Q: The target is the bacterial thiamine biosynthesis protein ThiS: MVKIIVNGESRELEDEINIVSLMETLGYEKDVGAVAVNMTFVPSAKYEEKMIKEGDEVEILAPVCGG
The starting antibody Fv, numbered sequentially along each chain, is: VH: EVQLVESGGGLVQPGGSLRLSCAASGFTLDDYRMHWVRQAPGKGLEWVAYIRANVDFIDYADSVKGRFTISADTSKNTAYLQMNSLRAEDTAVYYCARTEDKLSPDGLILNWYWGQGTLVTVSS VL: DIQMTQSPSSLSASVGDRVTITCRASQDIDEALAWYQQKPGKAPKLLIYSADTLQSGVPSRFSGSGSGTDFTLTISSLQPEDFATYYCQQLESPPFTFGQGTKVEIK

A model of the two together, with the target as the first chain:
């Protein structure tokens, strides 16, 4: 189990996942918007390689899919 | 206006304990990361701990794990650092700091707000 | 833990010189790097975050670059008020470690 913060709310994941998978899991559109992890901006080109791990604080600004 | 005021520093013997306070004003403490950062005389900066009280996220530097405890009292808008089993190498000015980050489509805005620091001296 | 190593530990330069300070992370931290300026008796001042983003109110002679493990702070034309110690800090993951600092002295 991996505990993180997303947009100020606690979340639990089964394992570490990248930003693309996190956004899919949470229902966000992944190619539009912006992401920061722990006080650092993450460029969209880095979403697939950036792994989210225990204790990370993630901010996501993106439209919600299927809205 | 954002203000952070540290207190509780002083002289303490090795093995002793001391509790630092960081009184916050101009914002609600539980909405932000609160850090302790220390600097030994003539030395560099060392990050010590942080807390995000609204979600109970806490972490520590290895050098203080098991000896220091960070906490917050949101009703008093104050963060604390309880320091136990103090050693000479813990002698430093201790800064309380708040970080704020705001994400927009154009990027991230990051701000650090610092207190004035409080001196802790651990000496026989 | 991620260790941050700065080079040089100190330097002397004249007003108008271009100054370069480097910071190396012990592991890949992507763009999660901040630079600080600290003058004696004062708290640190954030100059740059996310490797290359200039903080509001910081003069444009300061710039940052790098990604992964190697990062650079550049002062394009050193001014008398730039006499200070500079620190990098990784913000990838706790503990958010600082480099050991670089003291810049004006000749």
């Amino acid at each position: 189990m991996v505990k993180i913060i997303v947009n100020g709310e606690s979340r639990e994941l089964e394992d570490e996942i990248n930003i693309v998978s996190l956004m899919e899991t949470l229902g966000y559109e992944k190619d539009v918007g912006a992401v920061a992890v722990n006080m650092t901006f993450v460029p969209s080109a880095k979403y697939e390689e950036k792994m989210i791990k225990e204790g990370d604080e993630v901010e996501i600004l993106a439209p919600v899919c299927g809205g | 206006e954002v203000q952070l005021v540290e207190s509780g520093g002083g002289l303490v013997q090795p093995g002793g304990s001391l509790r630092l306070s960081c009184a916050a004003s101009g914002f609600t403490l539980d909405d932000y990361r609160m850090h302790w950062v220390r600097q030994a005389p003539g030395k560099g900066l060392e990050w010590v701990a942080y807390i995000r009280a609204n979600v109970d996220f806490i972490d520590y530097a290895d050098s203080v794990k098991g000896r220091f405890t960070i906490s917050a009292d949101t009703s008093k808008n104050t963060a604390y650092l309880q320091m136990n089993s103090l050693r000479a190498e813990d002698t430093a000015v201790y800064y309380c700091a708040r970080t704020e980050d705001k994400l927009s489509p154009d990027g991230l805005i990051l701000n650090w707000y610092w207190g004035q620091g409080t001196l802790v001296t651990v000496s026989s | 833990d991620i260790q941050m190593t700065q080079s040089p530990s100190s330097l002397s330069a004249s007003v108008g010189d271009r100054v370069t300070i480097t910071c190396r992370a012990s592991q890949d931290i992507d763009e999660a790097l901040a630079w600080y300026q600290q003058k004696p008796g004062k708290a640190p001042k954030l100059l740059i975050y996310s490797a290359d983003t200039l903080q509001s109110g910081v003069p444009s002679r300061f710039s940052g670059s790098g990604s992964g493990t190697d990062f650079t702070l550049t002062i394009s034309s050193l001014q008398p008020e730039d006499f200070a110690t500079y620190y990098c800090q990784q913000l990838e993951s706790p503990p958010f470690t600082f480099g050991q600092g670089t003291k810049v002295e004006i000749k």
Where does it sit?

A: VH CDR-H3 lies across target A34 to F41 and E59 to L61, with several VH and VL side chains gathered around target M39. CDR-H2 covers target I4, I5, G55 and E57, while VL carboxylates pair with target K46, K50 and K53. All structures and outcomes here come from computed complexes and their scoring, not from measurement.

Q: What does VH L103Y + G107L do in CDR-H3?

A: Predicted affinity falls sharply. VH L103 packs against target A34, V35, F41 and E59 to L61, whereas tyrosine reaches only A36. VH L107 finds no steady contact, and neighbouring L108 loses target A36 and T40. The loop seems to fit less well, though either substitution could be responsible.

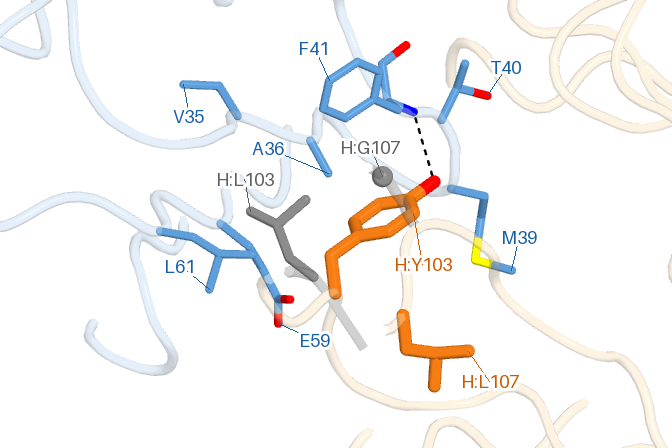
VH L103Y + G107L near target V35, A36, F41 and L61, with old side chains gray, new ones orange and target residues blue. The close-ups each come from a single predicted structure, whose polar contacts are dashed; only those that persist from model to model count as bonds in the text.

Q: And VH P105Y, in the same loop?

A: It is predicted to be neutral. Tyrosine keeps the proline's contact with target L61 and adds G33, but that is not enough to replace the parent.

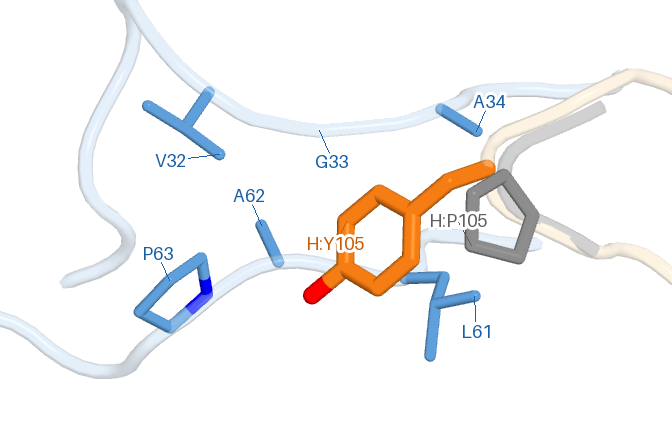
VH P105Y beside target G33, A34 and L61.

Q: What about VH P105Y + VL P94R?

A: This variant is superior by the score and becomes the parent. In CDR-L3, proline has no steady contact, but arginine hydrogen-bonds to the target G55 backbone. VH Y105 covers target V32, G33 and L61. Since the tyrosine alone is neutral, the arginine probably supplies the gain, possibly with its help.

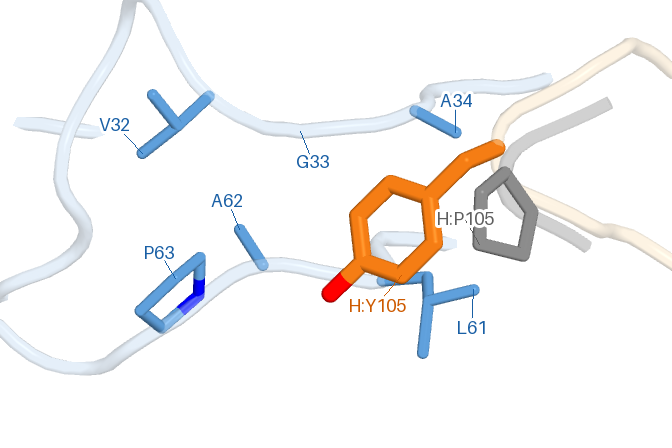
VH P105Y near target V32, G33 and L61.

Q: How does VL L91I + E92I fare in CDR-L3?

A: It is predicted to be deleterious. VL I91 still meets target M39, but I92 cannot keep the glutamate's salt bridges to target K50 and K53. Losing that charge pairing is the likelier cause.

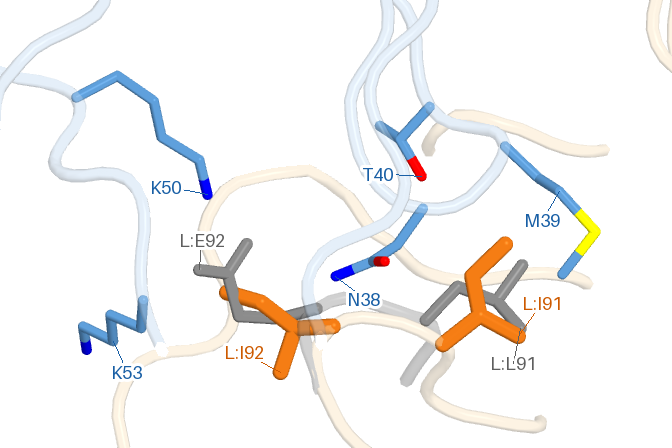
VL L91I + E92I near target N38, M39, K50 and K53.

Q: What happens with VH G107Y?

A: Predicted affinity falls. Glycine only grazes target F41, and tyrosine makes no lasting contact. Meanwhile VH L108 loses target T40 and F41, and VH L103 trades I60 for A36. Glycine may allow a backbone shape that positions both leucines.

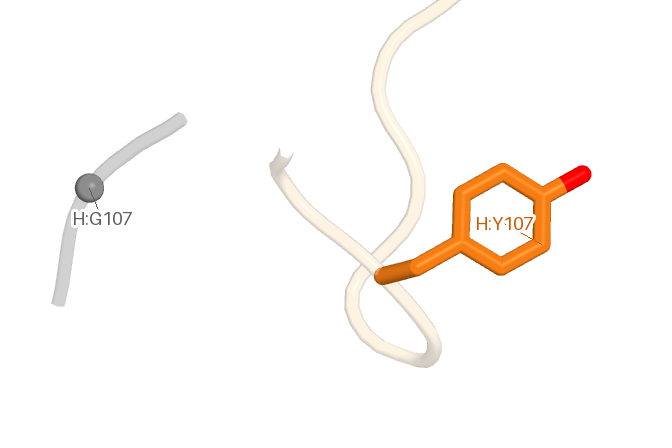
VH G107Y, with the old binder laid onto the new pose and no target residue close enough to draw.

Q: And VH R33Y + G107Q + L108Y?

A: The variant is inferior by the score. In CDR-H1, VH Y33 touches target I5 and E57 but gives up the arginine's E57 salt bridge and M39 packing. VH Y108 keeps the leucine's contacts and adds a hydrogen bond to the target M39 backbone, while Q107 engages nothing steadily. Losing either the arginine or the glycine could outweigh that bond.

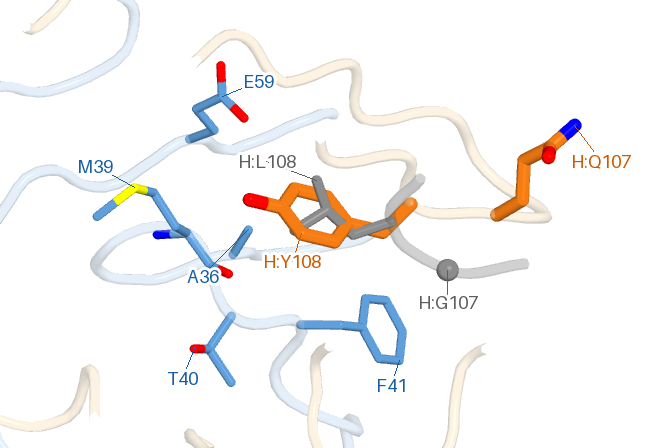
VH L108Y + G107Q near target A36, M39, T40 and F41.

Q: What does VL E92D change?

A: Predicted affinity holds level, so the parent stays. Aspartate loses a backbone hydrogen bond to target K53 but keeps the salt bridges to K50 and K53, suggesting that charge matters more here than length.

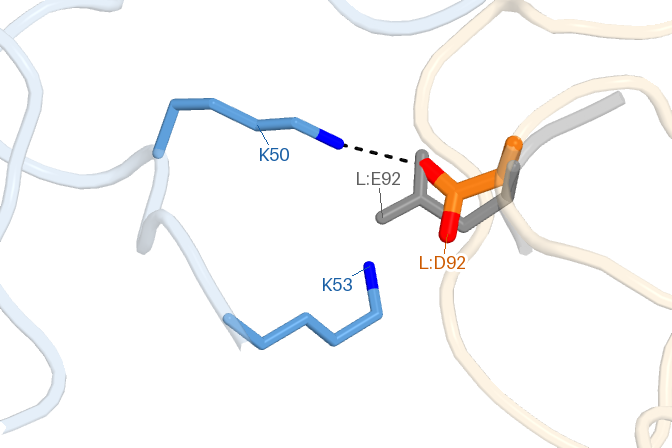
VL E92D with target K50 and K53.

Q: What about VH S104I in CDR-H3?

A: It is predicted to be neutral. Like serine, isoleucine only brushes target A34, F41 and L61, so its greasy surface apparently finds little to bury.

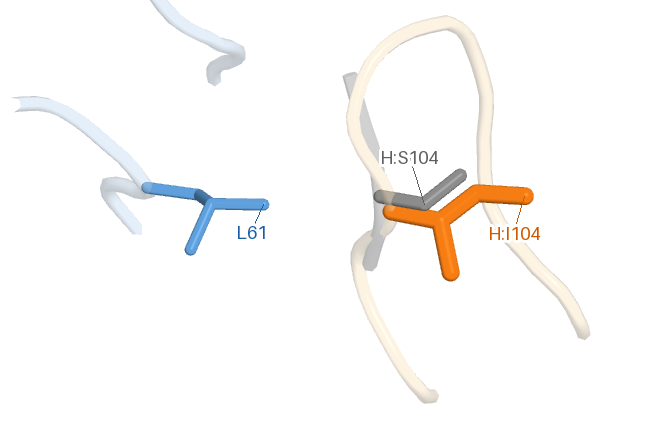
VH S104I near target L61.

Q: How does VH R52H + F57K + D106N compare?

A: It ties with the parent by the score. In CDR-H2, histidine replaces the arginine's salt bridges to target E57 and E59 with a hydrogen bond to E57, and lysine lies against target G55 instead of I5. VH N106 loses a marginal touch on target F41. Gains elsewhere, including a VL S50 hydrogen bond to the F41 backbone, may compensate.

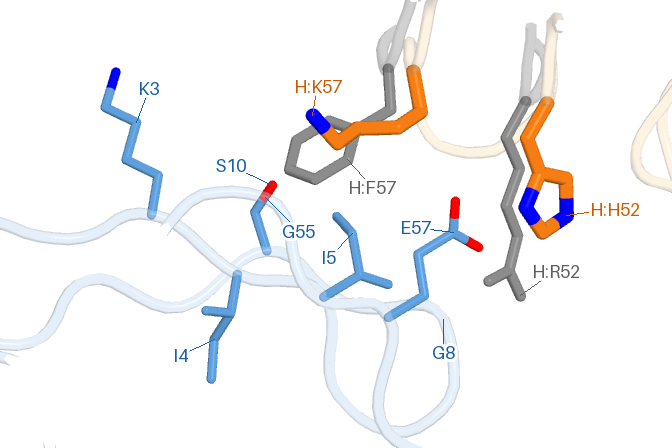
VH F57K + R52H near target I5, G55 and E57.

Q: And VH F57E + L108I?

A: Again the prediction is neutral. The glutamate hardly reaches target I5, where phenylalanine packs, and the isoleucine keeps target M39 and F41 but loses A36 and T40. VH L103 picks up A36 and VH D101 picks up M39, perhaps offsetting those losses.

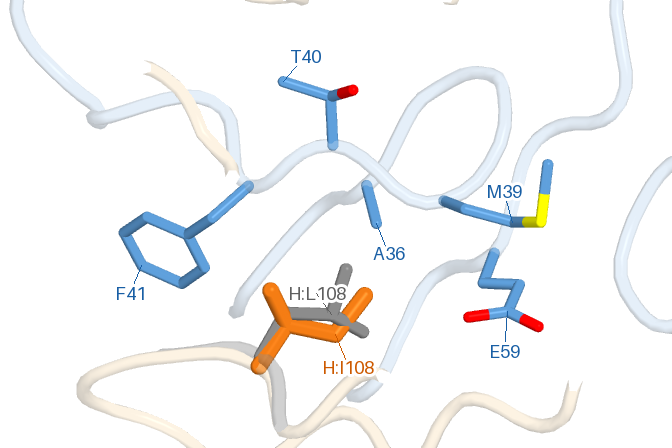
VH L108I near target A36, M39, T40 and F41.

Q: What does VH F57W do?

A: Predicted affinity rises, and this variant becomes the parent. Phenylalanine in the outgoing parent rests only on target I5, while tryptophan spreads over K3, I4, I5, G55 and E57. Its broader ring plausibly covers more of this strand and the adjacent loop.

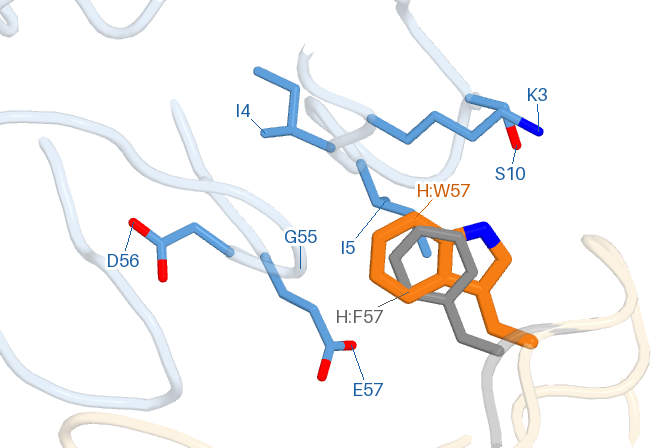
VH F57W beside target K3, I4, I5, G55 and E57.

Q: What about VH Y50F + VL E31N + VL F96Y?

A: The combination is predicted to be beneficial, and all three carry forward. In CDR-L1, VL N31 exchanges a salt bridge with target K46 for a hydrogen bond to the F41 backbone. VH F50 stays against target E57 without the hydroxyl's hydrogen bond, and VL Y96 stays on target M39. The new backbone bond may help, but no substitution can be credited alone.

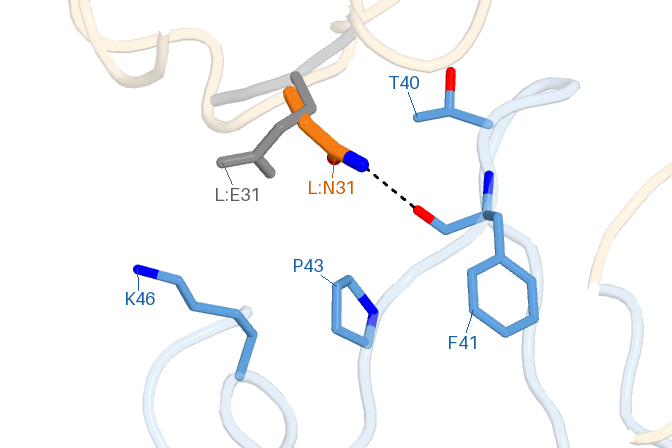
VL E31N near target T40, F41, P43 and K46.

Q: How does VL S50D fare in CDR-L2?

A: Predicted affinity is essentially unchanged. Aspartate keeps the serine's hydrogen bond to the target F41 backbone and adds some packing there, too little to displace the parent.

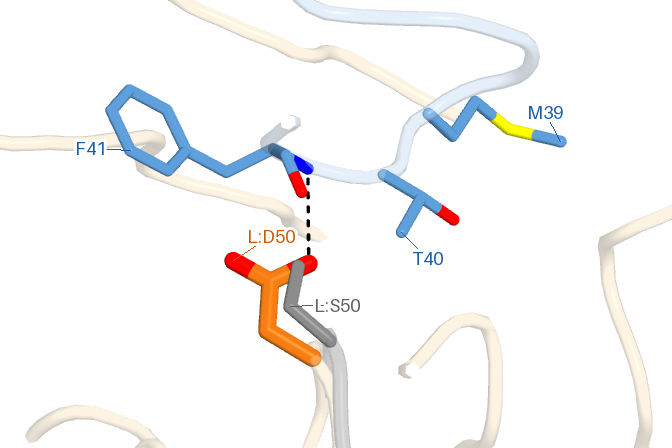
VL S50D near target M39, T40 and F41.

Q: And the reversions VL R94P + Y96F?

A: This variant is far inferior by the score. Proline forfeits the arginine's hydrogen bond to target G55 and the salt bridge it makes with E57 in this parent. VH R33 and F50 also stop packing on E57. VL F96 still meets target M39, so position 94 is the likelier cause.

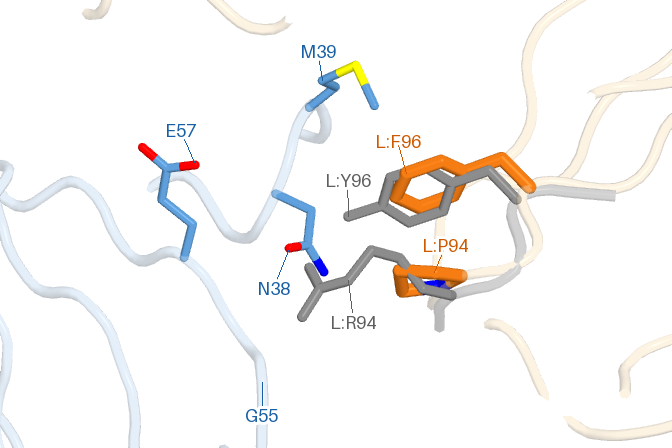
VL R94P + Y96F near target M39, G55 and E57.

Q: What happens with VH W57V + G107V + L108Y?

A: It is predicted to be deleterious. VH V57 keeps only target I5 from the tryptophan's broad patch. Neither V107 nor Y108 holds a steady contact, so the leucine's packing on target A36 and M39 to F41 disappears. Any of the three could contribute.

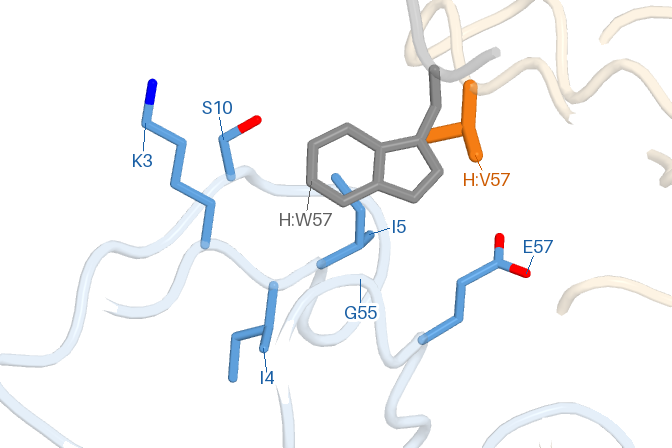
VH W57V near target K3, I4, I5 and G55.

Q: What about VH F50Y + VH L110N + VL R94K?

A: Predicted affinity falls steeply. VH Y50 regains its hydrogen bond to target E57, and VL K94 keeps the arginine's bonds to target G55 and E57. VH N110 still touches target M39, but VH Y105 loses G33 and L61, and VH L108 loses A36. A polar amide against methionine may unsettle CDR-H3, though that substitution is not isolated.

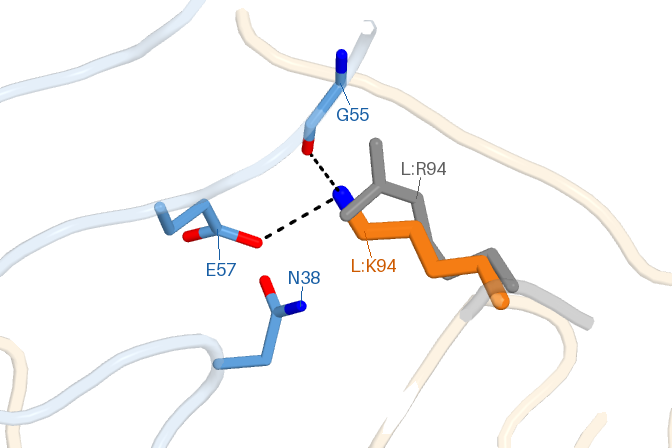
VL R94K near target N38, G55 and E57.

Q: And VL L91F + R94K?

A: The pair is predicted to be neutral, leaving the parent in place. VL F91 stays on target M39 and adds a backbone hydrogen bond to N38. Lysine again preserves the bonds to target G55 and E57, which points toward the VH substitutions as the cause of the previous fall.

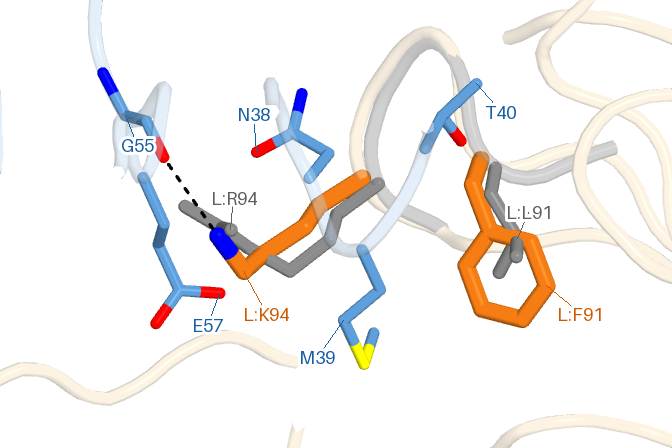
VL L91F + R94K near target N38, M39, G55 and E57.

Q: What does VH S104H do?

A: It is level with the parent by the score. Histidine, like serine, only skims target A34 and L61, plus F41, consistent with a tolerant position at the interface's edge.

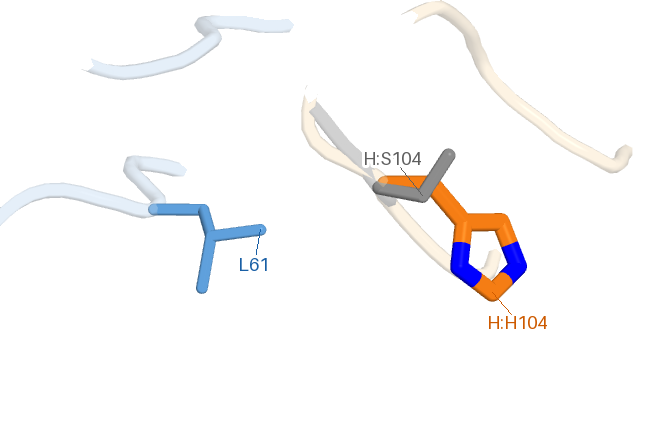
VH S104H near target L61.

Q: Which design is best overall?

A: The one carrying VH Y50F + F57W + P105Y and VL E31N + P94R + F96Y. It is far superior to the start by the score, and its interface is modelled with confidence: VH: EVQLVESGGGLVQPGGSLRLSCAASGFTLDDYRMHWVRQAPGKGLEWVAFIRANVDWIDYADSVKGRFTISADTSKNTAYLQMNSLRAEDTAVYYCARTEDKLSYDGLILNWYWGQGTLVTVSS VL: DIQMTQSPSSLSASVGDRVTITCRASQDIDNALAWYQQKPGKAPKLLIYSADTLQSGVPSRFSGSGSGTDFTLTISSLQPEDFATYYCQQLESRPYTFGQGTKVEIK

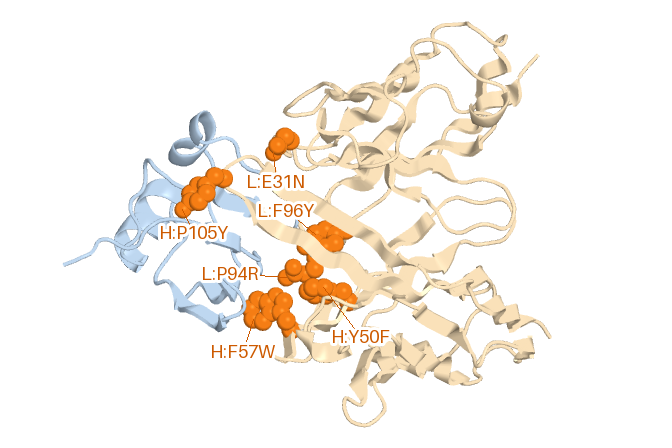
The whole final complex, target pale blue and binder pale orange, with side chains that differ from the start as orange spheres.

Q: What does this target want from a binder?

A: The predictions favor a hydrophobic centre. VH L103 covers target A34, V35, F41 and E59 to L61, while VH L108 and L110, with VL L91 and Y96, surround target M39. Glycine at VH 107 appears to support this arrangement, since every variant replacing it is inferior by the score. Over target K3 to I5, tryptophan at VH 57 is the favored side chain.

Around that centre, they favor complementary charges: arginine or lysine at VL 94 for target E57 and the G55 backbone, alongside VH R33, and glutamate or aspartate at VL 92 for target K50 and K53. Small polar side chains at VL 31 and 50 can hydrogen-bond to the target F41 backbone. VH 104 tolerates change without predicted benefit.

Avoid adding a side chain at VH 107, returning VL 94 to proline or removing the charge at VL 92. Tyrosine at VH 33, 103 or 108 and asparagine at VH 110 also warrant caution, though they appear only within combinations whose predicted affinity falls.